The target is SERP0684, a small protein of the UPF0223 family from Staphylococcus epidermidis. The site addressed here has two parts: a loop at the start of the chain and the helix beside it.

Target sequence: MEYQYPLDLDWTNDEMMKVIHFFNKIENYYEASVKGDEVLNAYKNFKHIVPGKADEKQIFKEFENKSGYNSYKVVQEIKKNPNQTLFSKDFD

The binder is a helical miniprotein of 78 residues, with this starting sequence: SRSEARRILRAKIEEDREAAEAVRDEAPELHADLMNEAAEAAEIADNEESSEEDLDIMYSVAAEVREMILQQYRRRLQ

Predicted complex (target, then binder):
């Protein structure tokens, strides 16, 4: 299994690009830093493609199995800290 | 840069087209699927409005989709 992103062949290329864009923001959090508003905007676009919570949970689990990154916790941390601009795993 | 990202994506598309042609006679359905994915990536690569980020992400899409197509084909042979 060489590739990191949980994609669905039923998605258009534009939809696949938005899903990868979201996970790129999650990767930035763990590997460097990321602006919270960029994560939340990418998450909004991701939710248009994956609106159901069960599907989201499955996709986040698949990404975590491959990357070790917990997308749910990153999104929740950013939502809980609306006054903070920059986020990284190393800041807390 | 944007021009470097476009060059890298175009090089991948050409490599993928060459690989698809190598299986044309043996696996015509696989060839068709691989050529269609390459054509979709080329649309992004040739769009003058594509950002550097879009070009980098399309490279990732092309790589992931190619592997998914190959895995589907291998399963049908078993």
């Amino acid at each position: 299994m060489e590739y990191q992103y949980p994609l669905d062949l039923d998605w258009t290329n534009d939809e696949m690009m938005k899903v990868i864009h979201f996970f790129n923001k999650i990767e930035n959090y763990y590997e460097a830093s990321v602006k919270g508003d960029e994560v939340l905007n990418a998450y909004k676009n991701f939710k248009h493609i994956v609106p159901g919570k069960a599907d989201e949970k499955q996709i986040f689990k698949e990404f975590e199995n491959k990357s070790g990154y917990n997308s749910y916790k990153v999104v929740q941390e950013i939502k809980k800290n609306p006054n903070q601009t920059l986020f990284s795993k190393d800041f807390d | 840069s944007r021009s470097e990202a476009r060059r890298i994506l175009r090089a991948k598309i050409e490599e993928d087209r060459e690989a698809a042609e190598a299986v044309r006679d043996e696996a015509p359905e696989l060839h068709a699927d691989l050529m269609n994915e390459a054509a979709e990536a080329a649309e992004i690569a040739d769009n003058e409005e594509s950002s550097e980020e879009d070009l980098d992400i399309m490279y990732s899409v092309a790589a992931e989709v190619r592997e998914m197509i190959l895995q589907q084909y291998r399963r049908r042979l078993q």

The binder's third helix supplies most of the interface. Its Ile57, Met58, Val61 and Val65 cover a nonpolar patch formed by target Met16, Met17 and Ile20. Further along, its Glu64, Glu67 and Met68 meet the target loop from Tyr3 to Leu9, while Glu40 reaches from the binder's second helix to target Asn13.

All structures and changes in binding described here come from computation, not from experiment. Each round mutates the template, meaning the best binder so far, and is judged against it.

The first round changes Val61 to Ile, and predicted binding stays about the same. Valine rests against target Met16 and Met17, and isoleucine, one carbon larger, also reaches target Ile20. Elsewhere, binder Glu53 loses its hydrogen bond to target His21, which may offset the added packing. The template keeps valine.

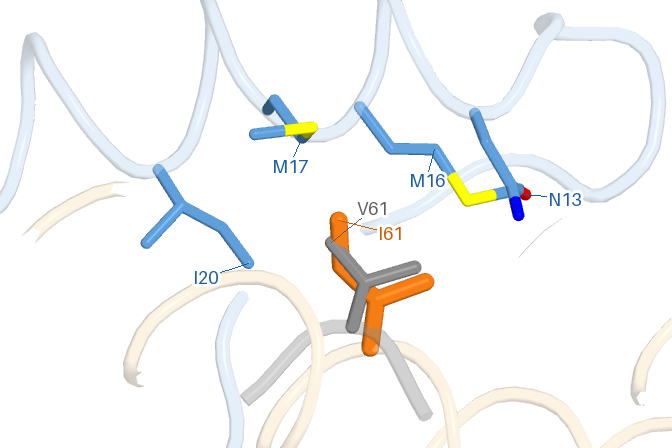
Val61 to Ile, with the old side chain in gray, the new one in orange, and target Asn13, Met16, Met17 and Ile20 in blue. Here and below, any dashes link polar atoms that lie close in one sampled model; only those that persist from model to model count as bonds in the text.

Next come Glu37 to Leu, Glu64 to Leu and Glu67 to Tyr, which give a far poorer predicted binder. In the template, Glu37 grazes target Asn13, Glu67 lies against target Tyr3, and Glu64 hydrogen-bonds to the backbone of target Gln4 and Tyr5. A leucine side chain cannot make those bonds. That is a plausible cost, but the variant has no reliable modelled position in which to check it.

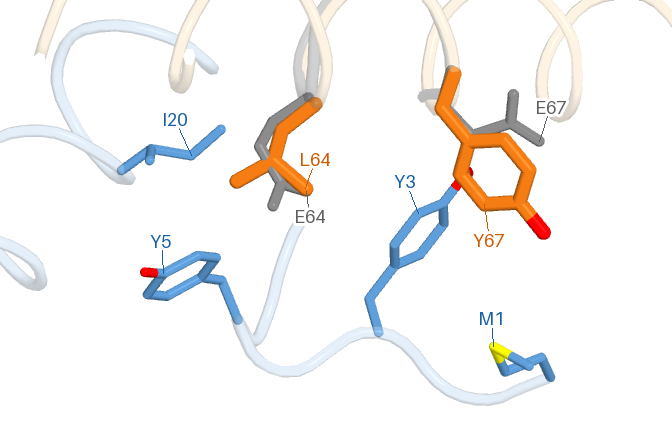
Glu64 to Leu and Glu67 to Tyr near target Met1, Tyr3, Tyr5 and Ile20, with the old binder overlaid on the new pose.

Combining Ala41 to Leu, Glu64 to Val and Met68 to Ile is expected to reduce affinity sharply. Ala41 sits at the fringe near target Asn13, whereas Met68 stretches along target Leu7, Asp8 and Leu9. The new contacts are uncertain, but short, branched, nonpolar side chains at 64 and 68 may sacrifice both hydrogen bonding and reach along the loop.

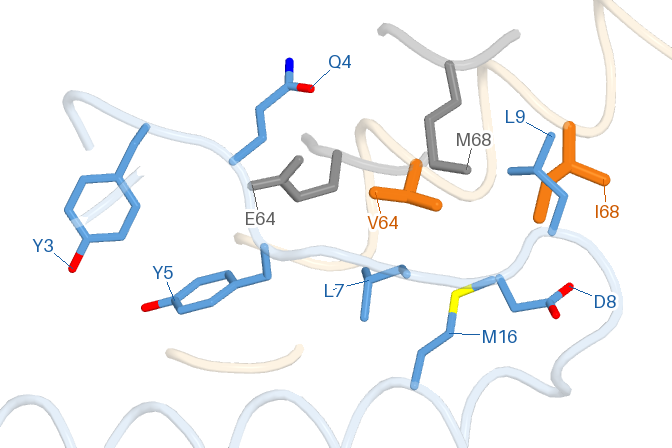
Glu64 to Val and Met68 to Ile beside the target loop, including Gln4, Tyr5, Leu7 and Leu9.

With Val61 to Tyr, Ala63 to Met and Glu64 to Ile, the design is much less likely to bind, by the model. Ala63 has no stable contact to lose, so suspicion falls on the other two mutations. Tyrosine may be too large for valine's place against target Met16 and Met17, and isoleucine offers the loop no polar group. No dependable complex emerges to separate these possibilities.

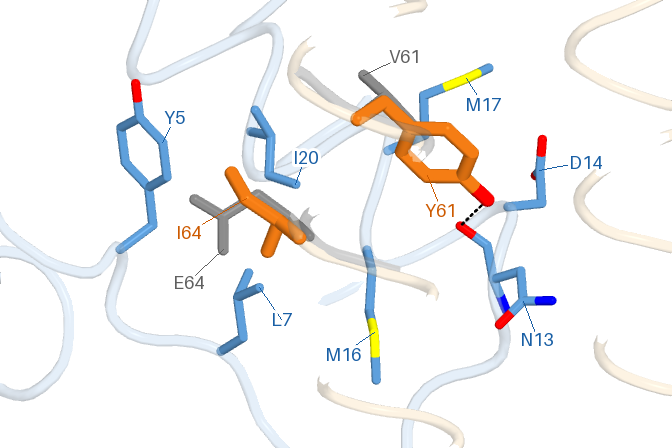
Val61 to Tyr and Glu64 to Ile near target Tyr5, Leu7, Met16 and Met17, with the old binder superposed on the new pose.

Another round brings Met58 to Ser, Val61 to Phe and Ala63 to Leu, and predicted binding is far weaker. The template's Met58 covers target Asn13 and Met17. Serine would leave much of that surface bare, while a rigid ring at 61 could crowd the next helical turn. Both ideas are inferences, since the binder cannot be placed with confidence.

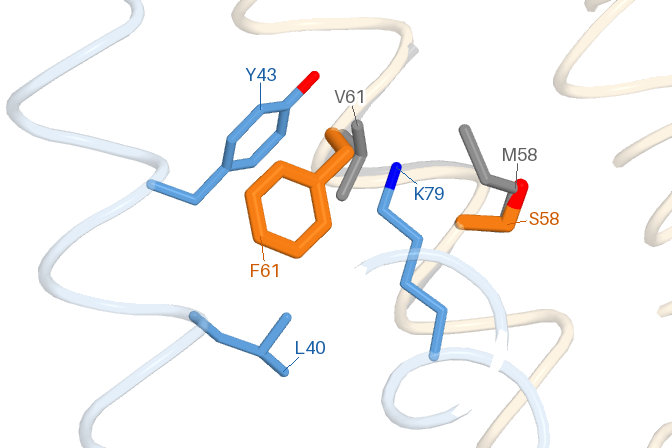
Val61 to Phe and Met58 to Ser with target Leu40, Tyr43 and Lys79, the old binder laid over the new pose.

Mutating Glu40 to Asp, Ser60 to Lys and Ala63 to Lys makes predicted binding far stronger. Ser60 only brushes target Tyr5 and Ile20, but Lys60 lies against both and hydrogen-bonds to target Asn24. Lysine suits such a spot because its hydrocarbon stem can cover nonpolar surface while its amino group reaches a polar partner. Asp40 still touches target Asn13, though without the former hydrogen bond, and Lys63 finds no steady partner. The contacts point to Lys60, although it is not tested alone. All three mutations enter the template.

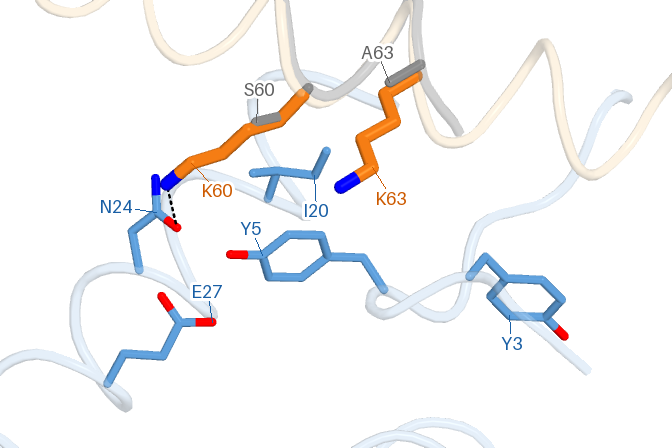
Ser60 to Lys and Ala63 to Lys with target Tyr3, Tyr5, Ile20, Asn24 and Glu27.

On this template, Asp40 to Ala, Val65 to Asn and Met68 to Gly are expected to reduce affinity greatly. The variant's pose is unreliable, but the old contacts suggest reasons. Val65 meets target Met16, a nonpolar neighbor ill suited to an amide. Glycine removes the whole side chain that follows the target loop at 68, and it also tends to destabilize helices.

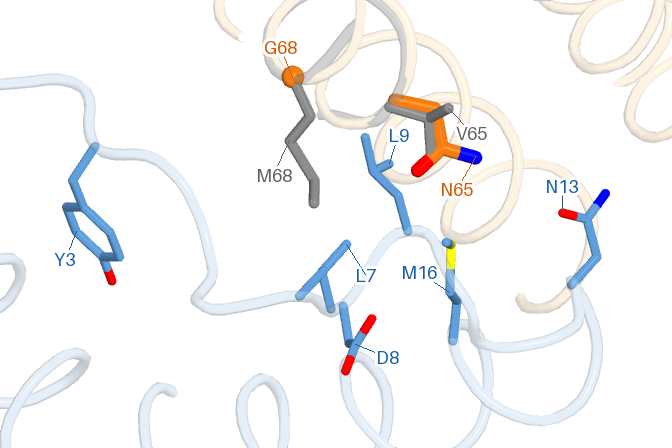
Val65 to Asn and Met68 to Gly near target Leu7, Asp8, Leu9 and Met16.

The pair Ile8 to Arg and Ile69 to Arg yields a better predicted binder. Ile69 hardly reaches target Leu9, whereas the longer arginine settles against it. Position 8, in the binder's first helix, has no lasting target contact before or after, so the contacts cannot explain any part it plays. Both arginines are carried forward.

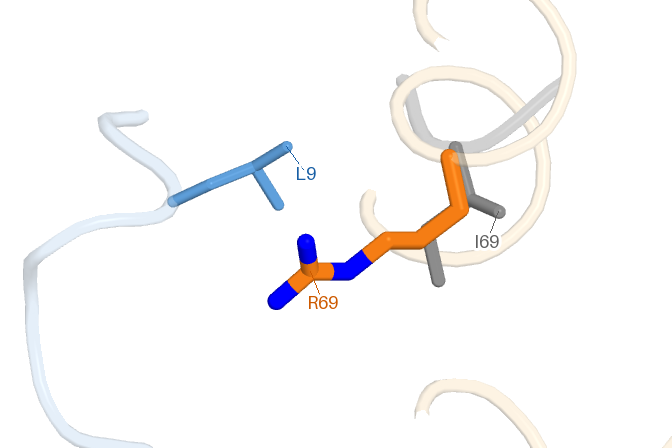
Ile69 to Arg next to target Leu9.

When Lys60 goes to Thr, Val61 to Met and Arg69 to Phe, predicted binding is much weaker. Threonine is probably too short to span target Tyr5, Ile20 and Asn24 as lysine does. The other mutations alter the shapes presented to target Met16, Met17 and Leu9, and without a trustworthy pose the blame cannot be divided.

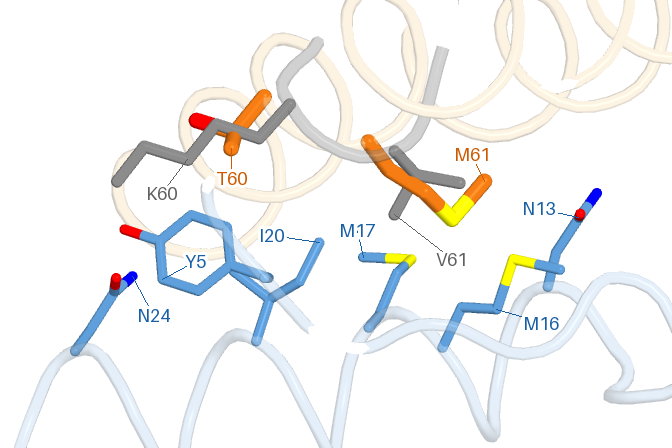
Val61 to Met and Lys60 to Thr facing target Tyr5, Met16, Met17, Ile20 and Asn24.

Changing Ala41 to Asn, Met58 to His and Arg69 to Val leaves the design far less likely to bind, by the model. In the template, Met58 leans on target Met17 and Arg69 on target Leu9. A polar ring and a short branched group may be poor substitutes for these long, flexible side chains, though the new arrangement is too uncertain to show it.

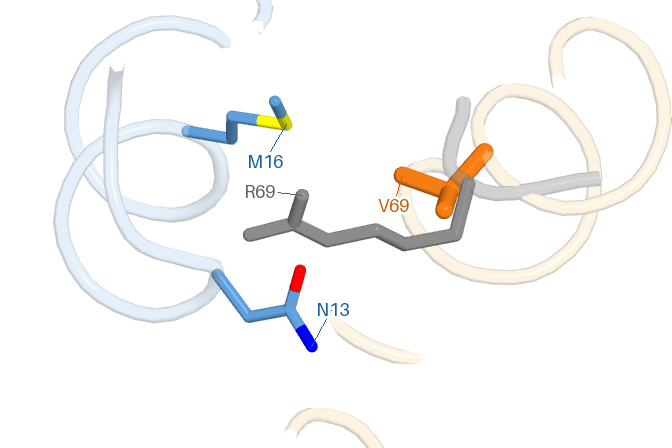
Arg69 to Val with target Asn13 and Met16, the old binder overlaid on the new pose.

The single mutation Asp54 to Glu leaves expected affinity essentially unchanged. The charge is conserved, and contact between this position and target Met17 loosens, while binder Val61 picks up target Ile20. These small shifts appear to balance, and Asp54 stays.

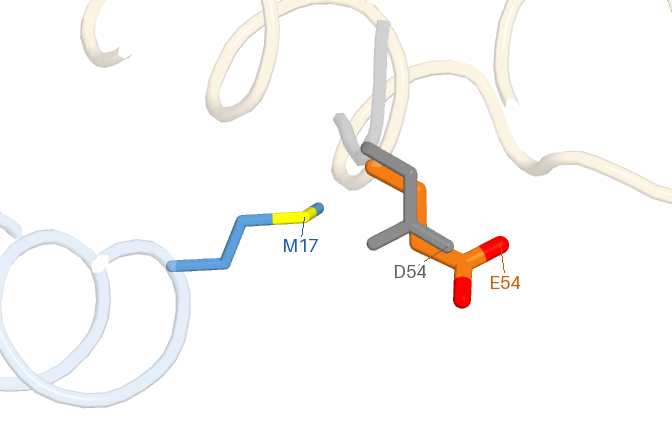
Asp54 to Glu beside target Met17.

Together, Asp40 to Ser, Glu53 to Tyr and Arg69 to Val make a much poorer predicted binder. Locally, the contacts look reasonable. The Ser40 backbone hydrogen-bonds to target Asn13, Tyr53 keeps the bond to target His21 and adds one to target Asn24, and Val69 still meets target Leu9. Elsewhere, however, binder Ile57 loses target His21, binder Met58 loses target Met17, and binder Lys60 loses target Tyr5. New hydrogen bonds at the rim seem not to repay looser packing in the middle.

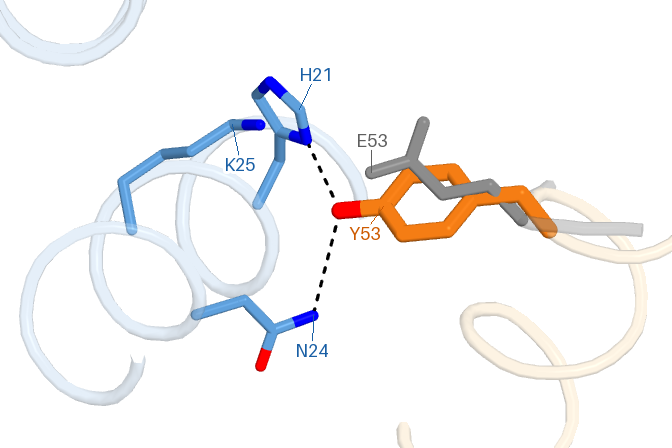
Glu53 to Tyr with target His21, Asn24 and Lys25.

A round of Asp54 to Glu, Glu64 to Asn and Met68 to Gln has little net effect on predicted binding. Glu54 stays against target Met17. Asn64 bonds to the backbone of target Gln4 and Tyr5, where this template's glutamate bonds only to Gln4, but it gives up the glutamate's packing. Gln68 trades packing against target Leu7 and Asp8 for hydrogen bonds to target Tyr3 and the Leu7 backbone. The hold on the loop becomes more polar with no overall advantage, so the template stands.

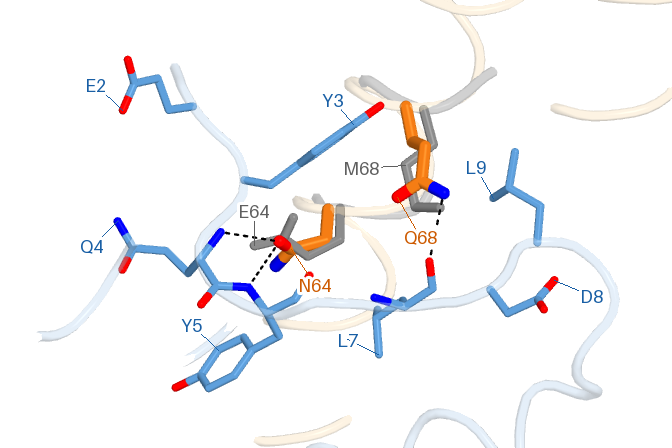
Glu64 to Asn and Met68 to Gln along the target loop, including Tyr3, Gln4, Tyr5 and Leu7.

Introducing Glu64 to Tyr, Val65 to Lys and Met68 to Ile is expected to reduce affinity. Tyr64 leaves target Tyr3 and Gln4 and lies against target Leu7, Leu9 and Met16. Lys65 gains a hydrogen bond to target Asn13, but Ile68 retains only target Leu9 from methionine's broad footprint. Binder Lys60 also loses its bond to target Asn24, and binder Val61 and Arg69 lose target Met17 and Leu9 respectively, suggesting that the disturbance spreads along the helix.

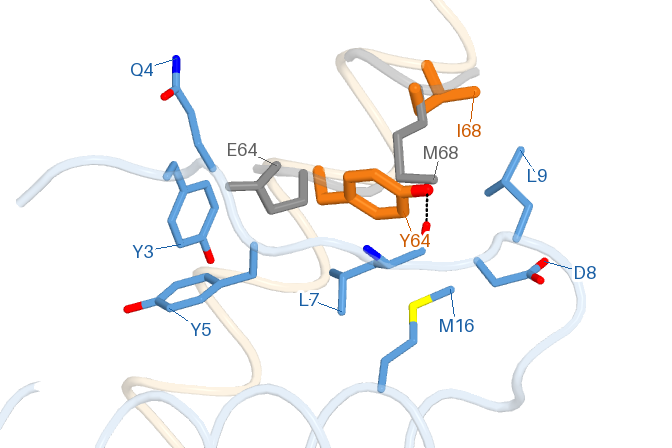
Glu64 to Tyr and Met68 to Ile near target Tyr3, Gln4, Leu7, Leu9 and Met16.

With Glu64 to Asn alone, predicted binding is stronger. Glutamate touches target Tyr3, Gln4 and Leu7 and bonds to the Gln4 backbone. Asparagine nestles against target Gln4, Tyr5 and Leu7, with backbone hydrogen bonds involving both Gln4 and Tyr5. A short, neutral amide can donate as well as accept hydrogen bonds, which probably suits an exposed stretch of backbone. Asn64 joins the template.

The same mutation brings no predicted gain in the earlier round with Glu54 and Gln68. Because Glu54 alone is neutral, the loss of Met68 is the likeliest reason, a reminder that grouped mutations can mask one another.

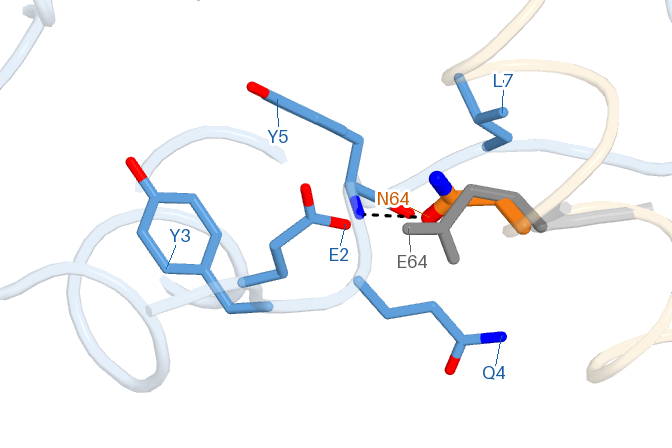
Glu64 to Asn with target Glu2, Tyr3, Gln4, Tyr5 and Leu7.

Taking Val61 to Leu and Lys63 to Tyr makes the design less likely to bind, by the model. In the current template, Lys63 forms a salt bridge with target Glu2, and tyrosine keeps the contact without the charge pairing. Leu61 holds target Met16 but exchanges target Met17 for Asn13 and Ile20. Binder Asp54, Asn64 and Val65 each lose some packing, which new hydrogen bonds from the second helix to target Asn13 apparently fail to make up.

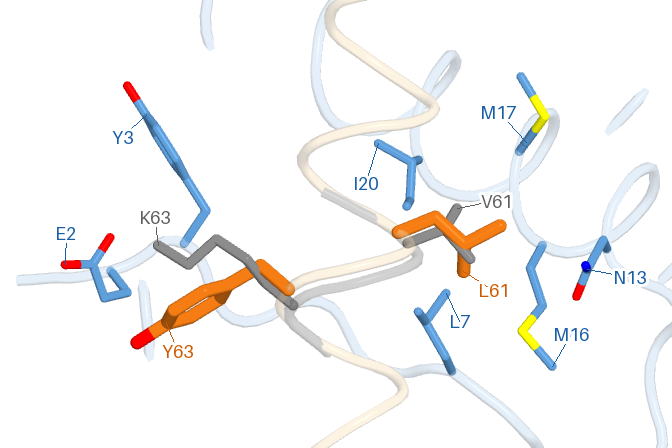
Val61 to Leu and Lys63 to Tyr near target Glu2, Asn13, Met16, Met17 and Ile20.

After Asn64 to Ile and Met68 to Trp, predicted binding is far weaker. Ile64 makes no hydrogen bonds to the loop and touches only target Leu7, while Trp68, despite its size, touches only target Leu9. The whole binder shifts, and its Glu53 loses the hydrogen bond to target His21. Added hydrophobic bulk seems no replacement for a close fit to this loop.

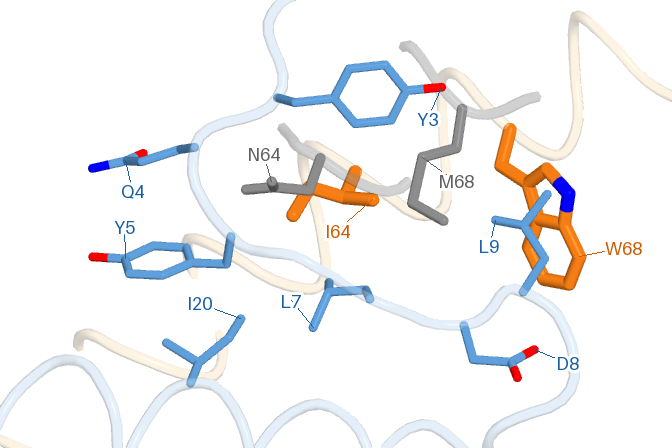
Asn64 to Ile and Met68 to Trp with target Gln4, Tyr5, Leu7, Asp8 and Leu9.

The set Lys60 to Leu, Asn64 to Thr and Met68 to Ile produces a poorer predicted binder. Leu60 and Thr64 preserve the packing partners of the residues they replace, but the hydrogen bonds to target Asn24, Gln4 and Tyr5 disappear, which suggests that those bonds matter. Other changes may contribute: Ile68 misses target Asp8, binder Met58 leaves target Met17, and binder Glu67 comes close to the like-charged target Glu2.

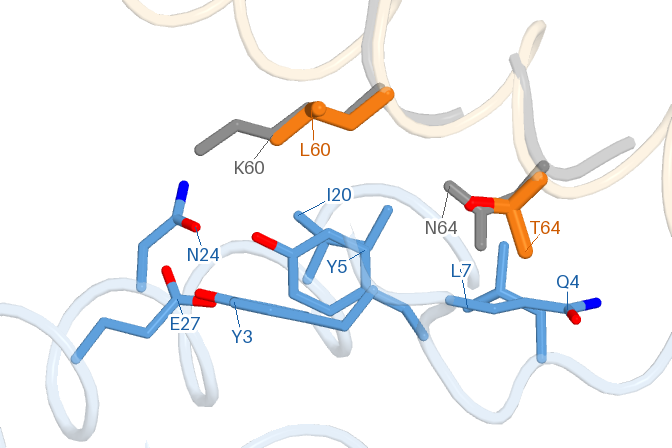
Asn64 to Thr and Lys60 to Leu beside target Gln4, Tyr5, Leu7, Ile20 and Asn24.

The best design overall is therefore the template carrying Ile8 to Arg, Glu40 to Asp, Ser60 to Lys, Ala63 to Lys, Glu64 to Asn and Ile69 to Arg. Its predicted binding is far stronger than that of the start, and its interface is modelled with confidence.

Its sequence is: SRSEARRRLRAKIEEDREAAEAVRDEAPELHADLMNEAADAAEIADNEESSEEDLDIMYKVAKNVREMRLQQYRRRLQ

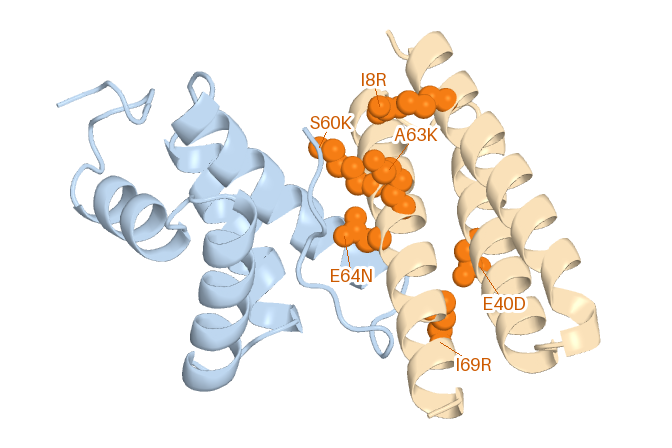
The whole complex, with the target in pale blue, the binder in pale orange and side chains that differ from the start as orange spheres.

Against this target, the predictions favor a binder helix with a nonpolar center: Ile57, Met58, Val61 and Val65 over target Met16, Met17 and Ile20. Position 61 appears to suit a compact side chain branched near the backbone, valine or isoleucine. Variants with leucine, methionine or an aromatic ring there all fare worse, though each carries other mutations too.

Beside that center, they favor a long side chain with a polar tip at 60, where lysine covers target Tyr5 and Ile20 and bonds to target Asn24. At the loop, the best supported choice is asparagine at 64 for backbone hydrogen bonding, accompanied by flexible methionine at 68 and an arginine at 69 that reaches target Leu9. Complementary charges line the edges, with binder Lys63 opposite target Glu2 and binder Glu53 beside target His21 and Lys25. The predictions argue against nonpolar or aromatic residues at 64, against shortening or enlarging Met68, and against gaining contacts at the rim at the expense of central packing.